Student: What surface does the binder cover on this target, a bacterial four-helix bundle protein?

Tutor: A stretch of neighboring helices and their adjoining loops, with a mix of hydrophobic, polar and charged side chains. All structures and binding changes here are a computational model's predictions, not observations.

Student: The target's sequence is: MVTVLTSEILLKRLTKYAINCQMLTLILPRTEHNIIYGKQLIRSSSSPAANYIEAIEAPTGKEFAHRLKVSRKETRETNYWLEIIKETNLKELKVGSRCDELISEGTELMTSSLSYKVGFLSKEDDI

The starting 69-residue minibinder is: DDEYEEEIKEALKFLVDMLLDLAASDDDDYDKEEIKKEVKKMVKELMERFGDDPEYFEEFLEELLGDDD

Backbone model:
């Protein structure tokens, strides 16, 4: 089925991202703050996949666009938690490098180089 | 109003770009031509479901799926 393959591709990437964020929480020092940050990270990083799937199945264009905005918002929140984890665990080089990798992936999940460039540039905004 | 049409187009561009980035990735489990066909079918389905004006989406489809080879 056409929609089945598309859903599988999206799930694979977004599920891998969520699992990698969860695995980061396993290497955090078990401080009170890191437990709180880890809970937030797991929650926010697992939400984008569900919203992308709902967008594909949306009954209206308004809901389609809304679901994709929510997915991007949750990915942006995930990058926020990763930045906090990175900045509060600077002595843990392994944590910092994993945060950098996950922040980079989250940034790619939030942005589209083709879509944003074309969508924001009108023909009258010639540079 | 046309506000939702532009939001739908932007959402479609974003979704398509994410799927095509996966097609260009180092993951060889998926045939790139099959992914392009799946994306084209998905865009056509969403255009039929949400689009009031197919000529706006026709230009969009040609940009994504046209003579890039």

The first mutant changes the binder's Leu15 to Asn, Asp17 to Trp, Glu38 to Trp and Phe50 to Ser. How does it do?

Tutor: It scores below the starting design, which remains the current lead. Neither can be placed on the target with confidence, so contacts offer no explanation.

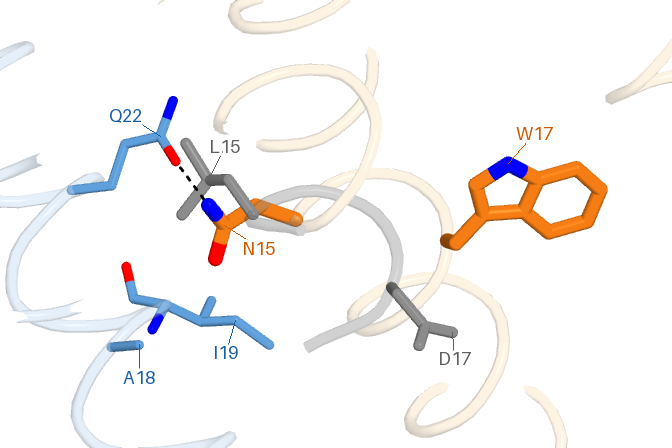
Leu15 to Asn and Asp17 to Trp near the target's Ala18, Ile19 and Gln22, with the old binder overlaid on the new pose, old side chains gray, new ones orange and target residues blue. Dashes in these pictures mark polar contacts in a single prediction; the text follows the consensus of the predictions, so the two can differ.

Student: What about Asp29 to Glu, in a binder loop?

Tutor: That is predicted to be neutral and is not kept. The charge is unchanged, and the placement stays uncertain.

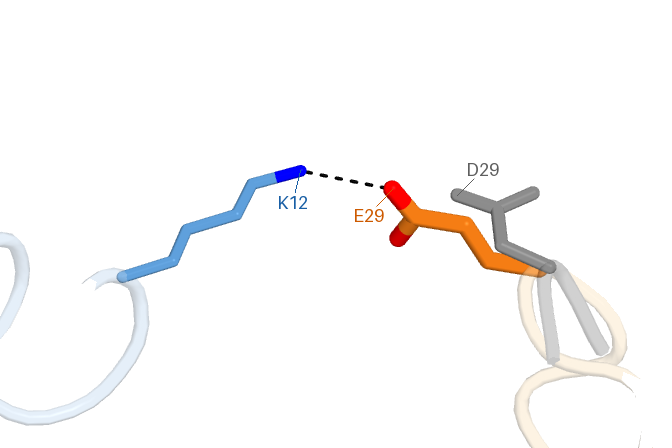
Asp29 to Glu near the target's Lys12, with the old binder superimposed.

Student: And Leu19 to Lys, in the binder's first helix?

Tutor: It is computed to be unfavorable. A charge may be unwelcome at this hydrophobic position, but without a reliable pose that is a guess.

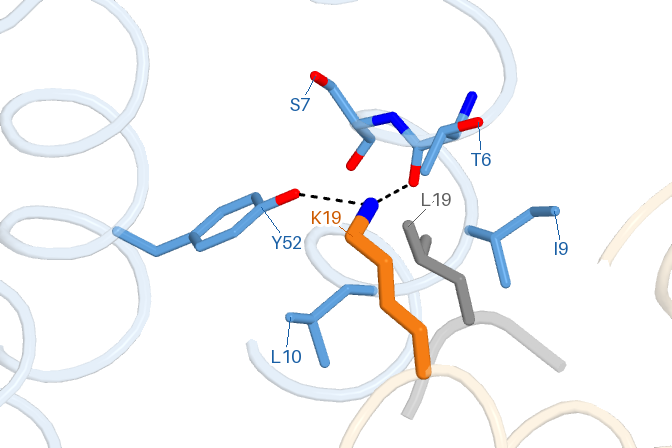
Leu19 to Lys with the target's Thr6, Ser7, Ile9, Leu10 and Tyr52.

Student: Leu12 to His, on the same helix?

Tutor: This mutant scores below the current lead. His is more polar than Leu, but the binder still has no settled position from which to read a cause.

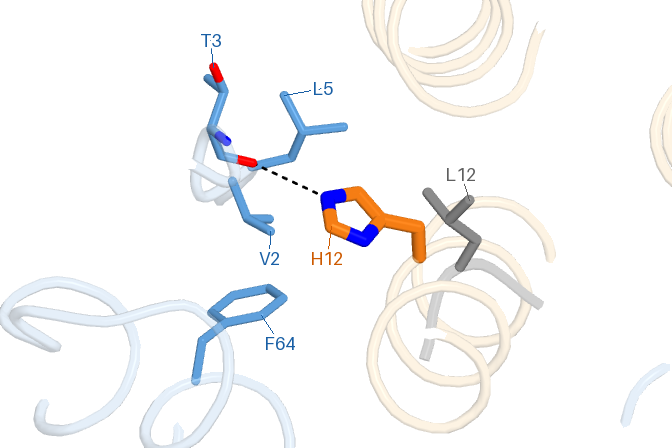
Leu12 to His near the target's Val2, Thr3, Leu5 and Phe64, with the old binder superimposed.

Student: How does Leu22 to Ala fare?

Tutor: It is predicted to be strongly beneficial and becomes the current lead. The binder now docks convincingly, with Ala22 against the target's Arg13. Trimming the side chain to a methyl group probably lets the first helix sit closer.

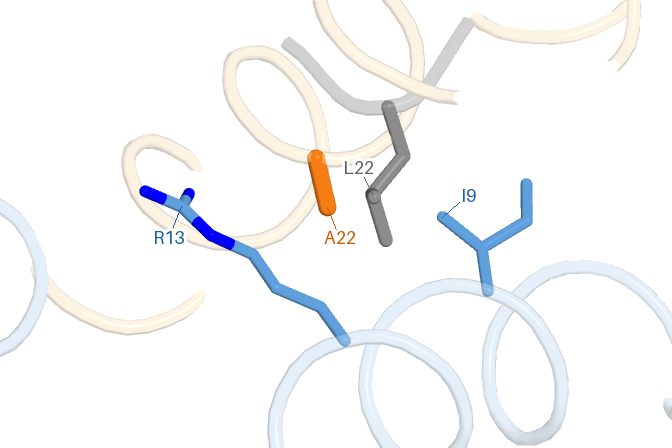
Leu22 to Ala beside the target's Ile9 and Arg13.

Student: Next, Asp17 to Glu together with Asp28 to Pro?

Tutor: The pair scores above the current lead and is carried forward. Asp17 rested against the target's Ser112, Ser113 and Tyr116; the longer Glu hydrogen bonds to Ser112. In the binder's loop, Pro28 gives up a salt bridge to the target's Lys12. The binder also shifts, bringing its Ala22 onto the target's Leu10 and its Met42 onto Ser7 and Ile56. Neither substitution can take the credit alone.

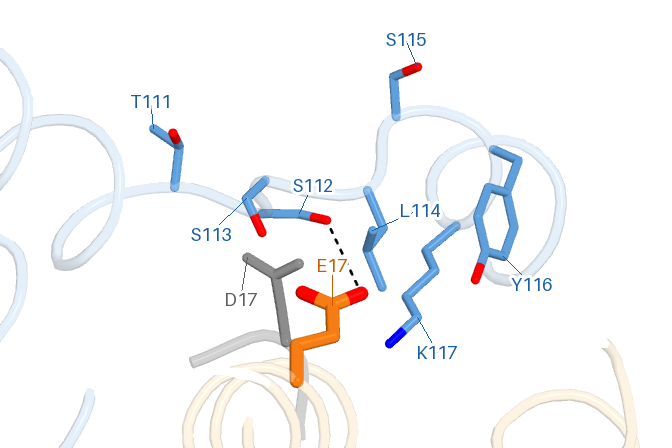
Asp17 to Glu beside the target's stretch from Thr111 to Lys117.

Student: What of Glu10 to Val with Arg49 to His?

Tutor: Together they are predicted to be very harmful. Binder position 10 has no lasting contact either way. Arg49, on the second helix, hydrogen bonds to the backbone of the target's Ile56 and Ala58, whereas His reaches only Ala58. That loss is a plausible cause, though it is not isolated here.

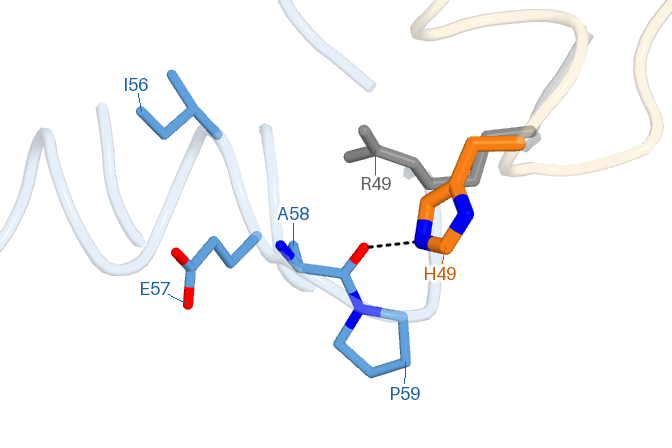
Arg49 to His with the target's Ile56, Glu57, Ala58 and Pro59.

Student: Suppose we combine Leu15 to Tyr, Asp26 to Trp, Arg49 to Lys and Phe60 to Leu?

Tutor: That mutant scores far below the current lead. Tyr15 extends Leu's contacts with the target's Tyr52 and Phe64 to Ile56 and Leu68. But Trp26 cannot keep Asp's salt bridge to the target's Lys12, Lys49 loses the Ile56 backbone bond, and the pose moves. Binder position 60 stays off the interface. Extra packing apparently fails to make up for the other changes.

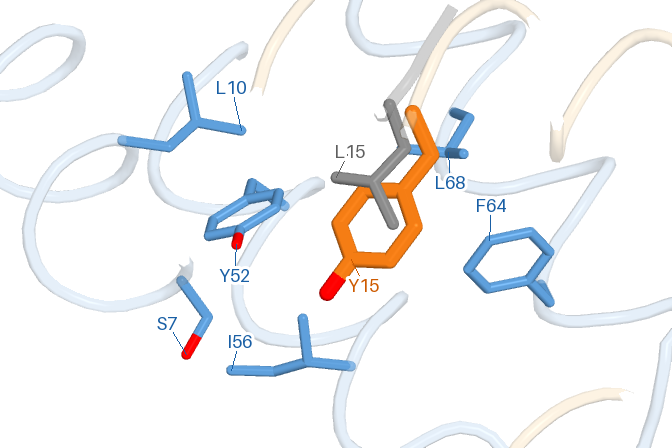
Leu15 to Tyr among the target's Ser7, Leu10, Tyr52, Ile56, Phe64 and Leu68.

Student: And Ala11 to Ile, Met18 to Leu, Ala22 to Leu and Phe50 to Trp?

Tutor: The set is computed to be unfavorable. Ile11 adds contact with the target's Leu68, but Leu18 loses Leu109 and Leu22 loses Leu10. The binder's Phe50 lay across the target's Pro59, Thr60, Gly61 and Phe64, while Trp finds no stable partner. The binder shifts, perhaps because the larger side chains do not fit.

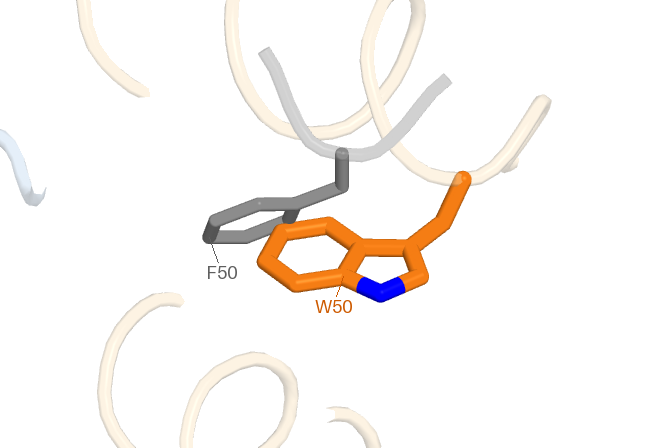
Phe50 to Trp, with the old binder superimposed and no target residue near enough to draw.

Student: What does Arg49 to Lys do alone?

Tutor: It is predicted to be strongly deleterious. Lys keeps the charge and the bond to the target's Ala58 backbone, but drops the one to Ile56. The binder's Met42 and Phe14 also lose some packing. In this design, Arg's broad guanidinium group seems to anchor the second helix by bridging backbone carbonyls, which charge alone cannot do.

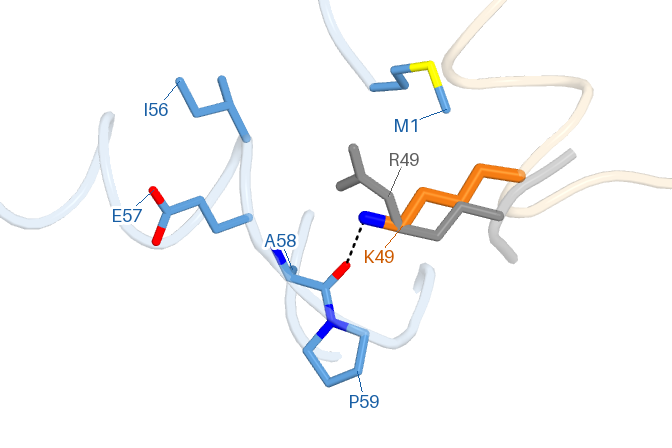
Arg49 to Lys with the target's Met1, Ile56, Glu57, Ala58 and Pro59.

Student: How about Ala11 to Gly, Leu12 to Val, Asp21 to His and Leu64 to Phe?

Tutor: They score far below the current lead. Gly11 gives up Ala's packing against the target's Phe64 and Ala65, and may loosen the helix too. Val12 still touches that Phe64. His21 trades a hydrogen bond to the target's Ser113 for contact with Arg13, while the binder's own position 64 stays clear. The pose shifts, and the blame cannot be divided.

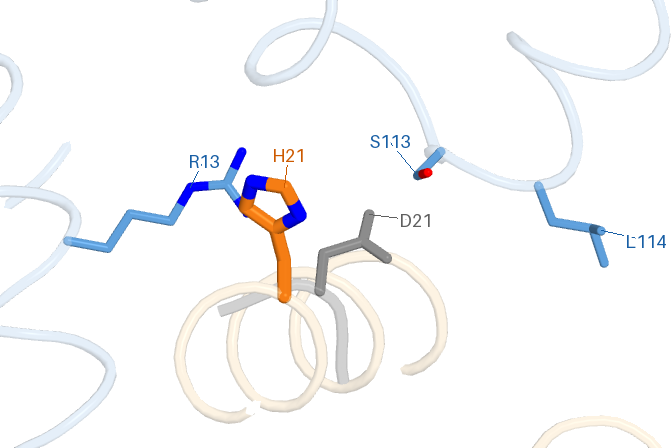
Asp21 to His with the target's Arg13, Ser113 and Leu114.

Student: Asp67 to Lys, near the binder's C-terminus?

Tutor: The charge reversal is predicted to be harmless but no help, and is left behind. Neither residue has a persistent contact with the target.

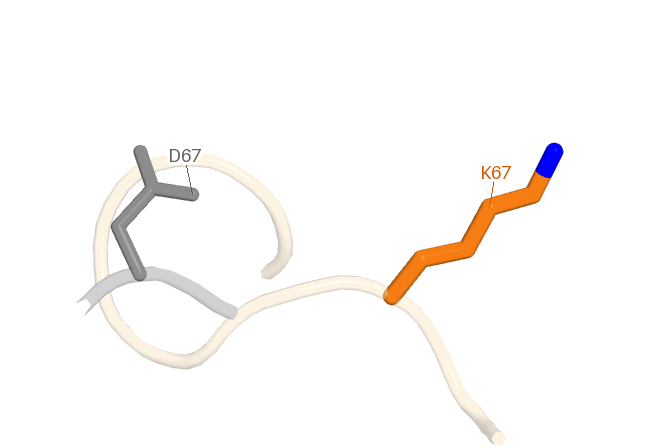
Asp67 to Lys, with the old binder superimposed and no target residue within drawing range.

Student: Back on the first helix, what about Met18 to Gln?

Tutor: This is computed to be favorable and gives a new current lead. Gln keeps Met's packing against the target's Leu10 and Leu109, and adds hydrogen bonds to the backbone of Glu108 and Thr111. The site seems to reward a side chain with a nonpolar stem and a polar tip.

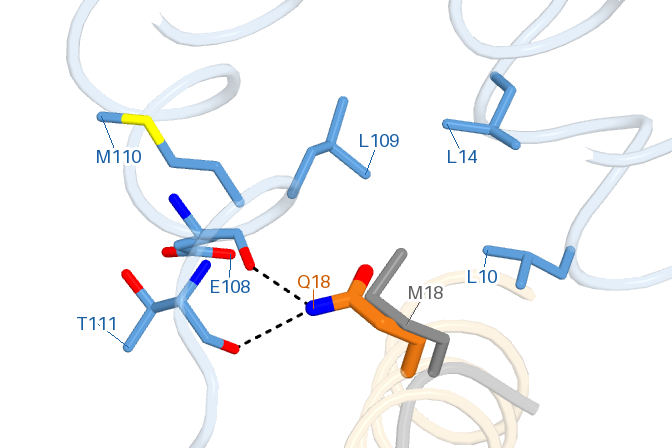
Met18 to Gln with the target's Leu10, Leu14 and Glu108 through Thr111.

Student: And Phe14 to Glu with Lys41 to Tyr?

Tutor: The pair is predicted to be severely deleterious, and the binder no longer docks reliably. Its Phe14 was nestled among the target's Leu68, Arg72, Leu109, Met110 and Thr111, while its Lys41 touched only Thr3. Putting a carboxylate in that largely hydrophobic site is the likelier cause, though the two change together.

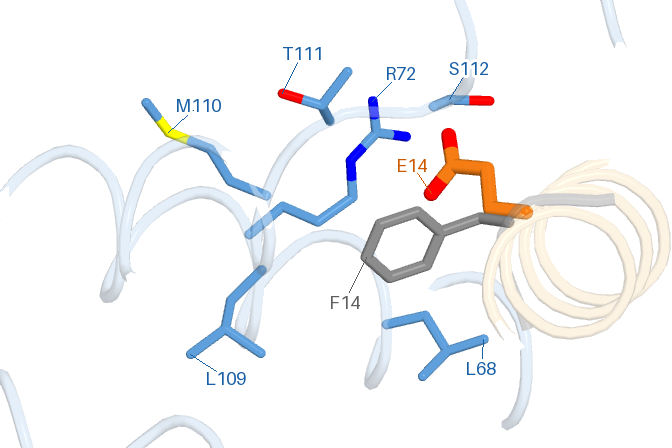
Phe14 to Glu, overlaid on the earlier pose, with the target's Leu68, Arg72 and Leu109 through Ser112.

Student: What happens with Ala11 to Ser, Leu15 to Phe, Glu38 to Ser and Glu63 to Ala?

Tutor: This mutant scores far below the current lead, and its placement becomes uncertain. Beforehand, the binder's Ala11 touched the target's Phe64 and Ala65, its Leu15 touched Tyr52 and Phe64, and its Glu38 hydrogen bonded to Thr6. Its Glu63 had no regular partner. With no trustworthy new contacts, the cause stays open.

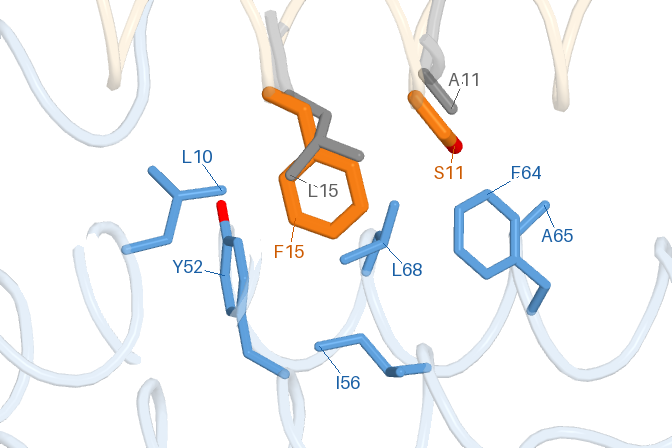
Leu15 to Phe and Ala11 to Ser with the target's Leu10, Tyr52, Ile56, Phe64, Ala65 and Leu68.

Student: Now Lys13 to Gln, Leu15 to Phe, Ser25 to Lys and Met42 to Glu?

Tutor: These are predicted to be helpful, and all four enter the current lead. Where the binder's Lys13 only grazed the target's Ser112, Gln hydrogen bonds to Ser113. Phe15 adds the target's Ile56 to Tyr52 and Phe64, so it evidently can fit. Unlike Ser, Lys25 forms a salt bridge with the target's Glu108, though it lies near the positive Arg13.

Glu42 exchanges Met's packing on the target's Val2, Ser7 and Ile56 for hydrogen bonds to the backbone and side chains of Thr6 and Ser7. These residues begin a helix, where free backbone NH groups suit a carboxylate. Still, the gain belongs to the set.

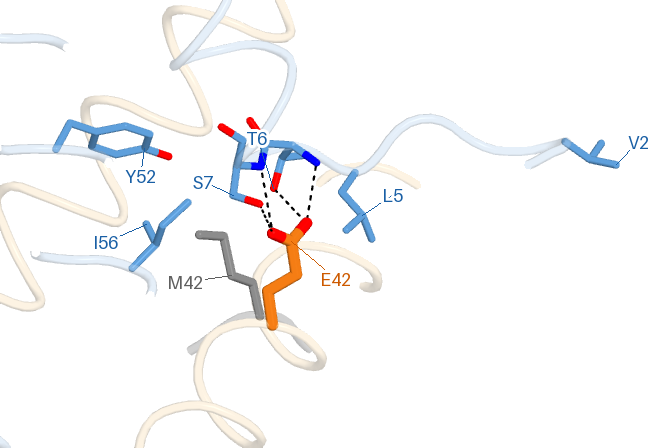
Met42 to Glu with the target's Val2, Leu5, Thr6, Ser7, Tyr52 and Ile56.

Student: Ala22 to Asn with Phe50 to Tyr?

Tutor: The combination is computed to be unfavorable. Asn22 hydrogen bonds to the target's Arg13 but gives up Ala's packing against Ile9 and Leu10, while Tyr50 keeps the same partners as Phe. That fits a preference for a small side chain at binder position 22, though the added hydroxyl of Tyr50 could contribute.

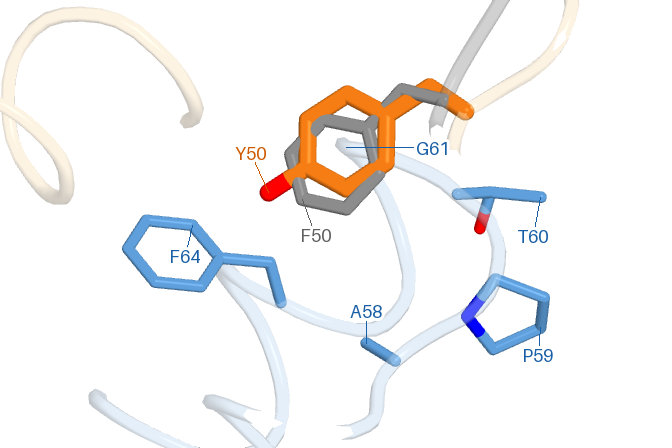
Phe50 to Tyr with the target's Ala58, Pro59, Thr60, Gly61 and Phe64.

Student: What about Phe15 to Leu, Ala23 to Val, Lys25 to His and Arg49 to Lys?

Tutor: They score about level with the current lead, which stays. Leu15 retains only the target's Phe64, Val23 gains Thr6, and His25 loses both the Glu108 salt bridge and the charge repulsion with Arg13. Lys49 bonds to the target's Ile56 backbone but not Ala58. The contacts do not explain why Lys is tolerated here, so the advantage of Arg appears to depend on context.

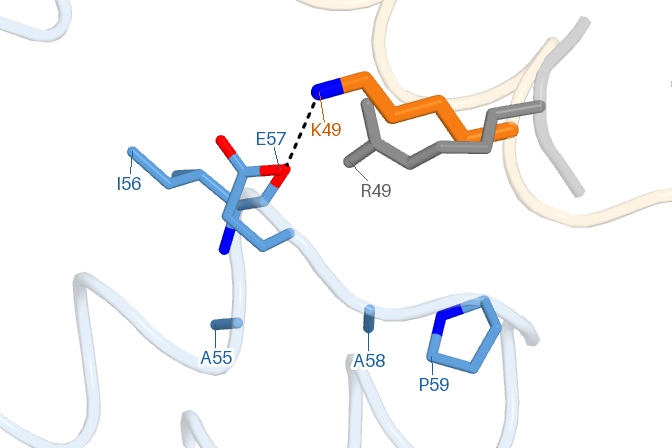
Arg49 to Lys with the target's Ala55 through Pro59.

Student: And Asp21 to Arg?

Tutor: It is predicted to be neutral and is not adopted. Asp21 pairs with the target's Arg13 but sits near the negative Glu108. Arg instead hydrogen bonds to the backbone of the target's Glu108 and Thr111, while the binder's Lys25 loses its salt bridge. The gains and losses may simply cancel.

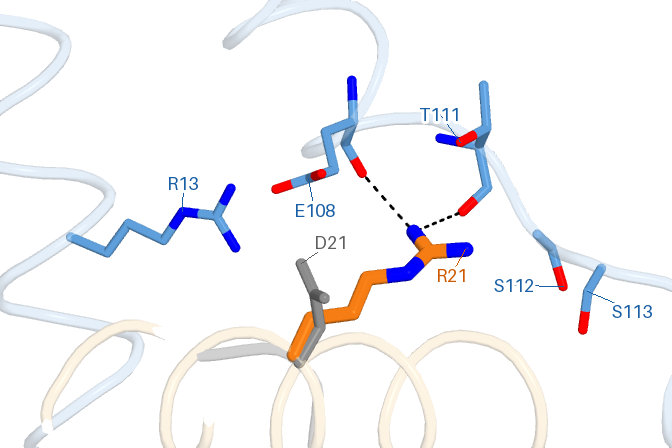
Asp21 to Arg with the target's Arg13, Glu108, Thr111, Ser112 and Ser113.

Student: Which design comes out best overall?

Tutor: The one carrying Lys13 to Gln, Leu15 to Phe, Asp17 to Glu, Met18 to Gln, Leu22 to Ala, Ser25 to Lys, Asp28 to Pro and Met42 to Glu. It scores far above the start and has a confidently predicted interface.

Its sequence is: DDEYEEEIKEALQFFVEQLLDAAAKDDPDYDKEEIKKEVKKEVKELMERFGDDPEYFEEFLEELLGDDD

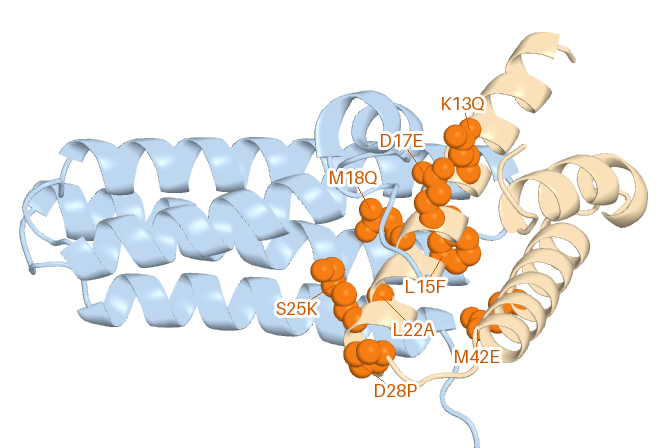
The whole final complex, with the target pale blue, the binder pale orange and side chains that differ from the start as orange spheres.

Student: So what does this target want from a binder?

Tutor: The predictions favor a close-fitting first helix with a hydrophobic center. The binder's Phe14 fills the site by the target's Leu68, Leu109 and Met110, while its Ala11, Leu12, Phe15 and Phe50 gather around the target's Phe64. The clearest single gains come from a small Ala at binder position 22, against the target's Ile9 and Leu10, and from Gln at 18, which both packs and bonds to backbone.

Around that center, they favor polar groups that reach the target's backbone and hydroxyls: the binder's Arg49 at Ile56 and Ala58 and, with support only from combined substitutions, its Glu42 at Thr6 and Ser7 and its Gln13 and Glu17 at Ser113.

They argue against bulk at binder position 22 and caution against replacing Arg49. Less certainly, they disfavor charge at 14 or 19, His at 12, and replacing Ala11 or Phe50. Reversing the charge at 21 or 67 brings no predicted gain.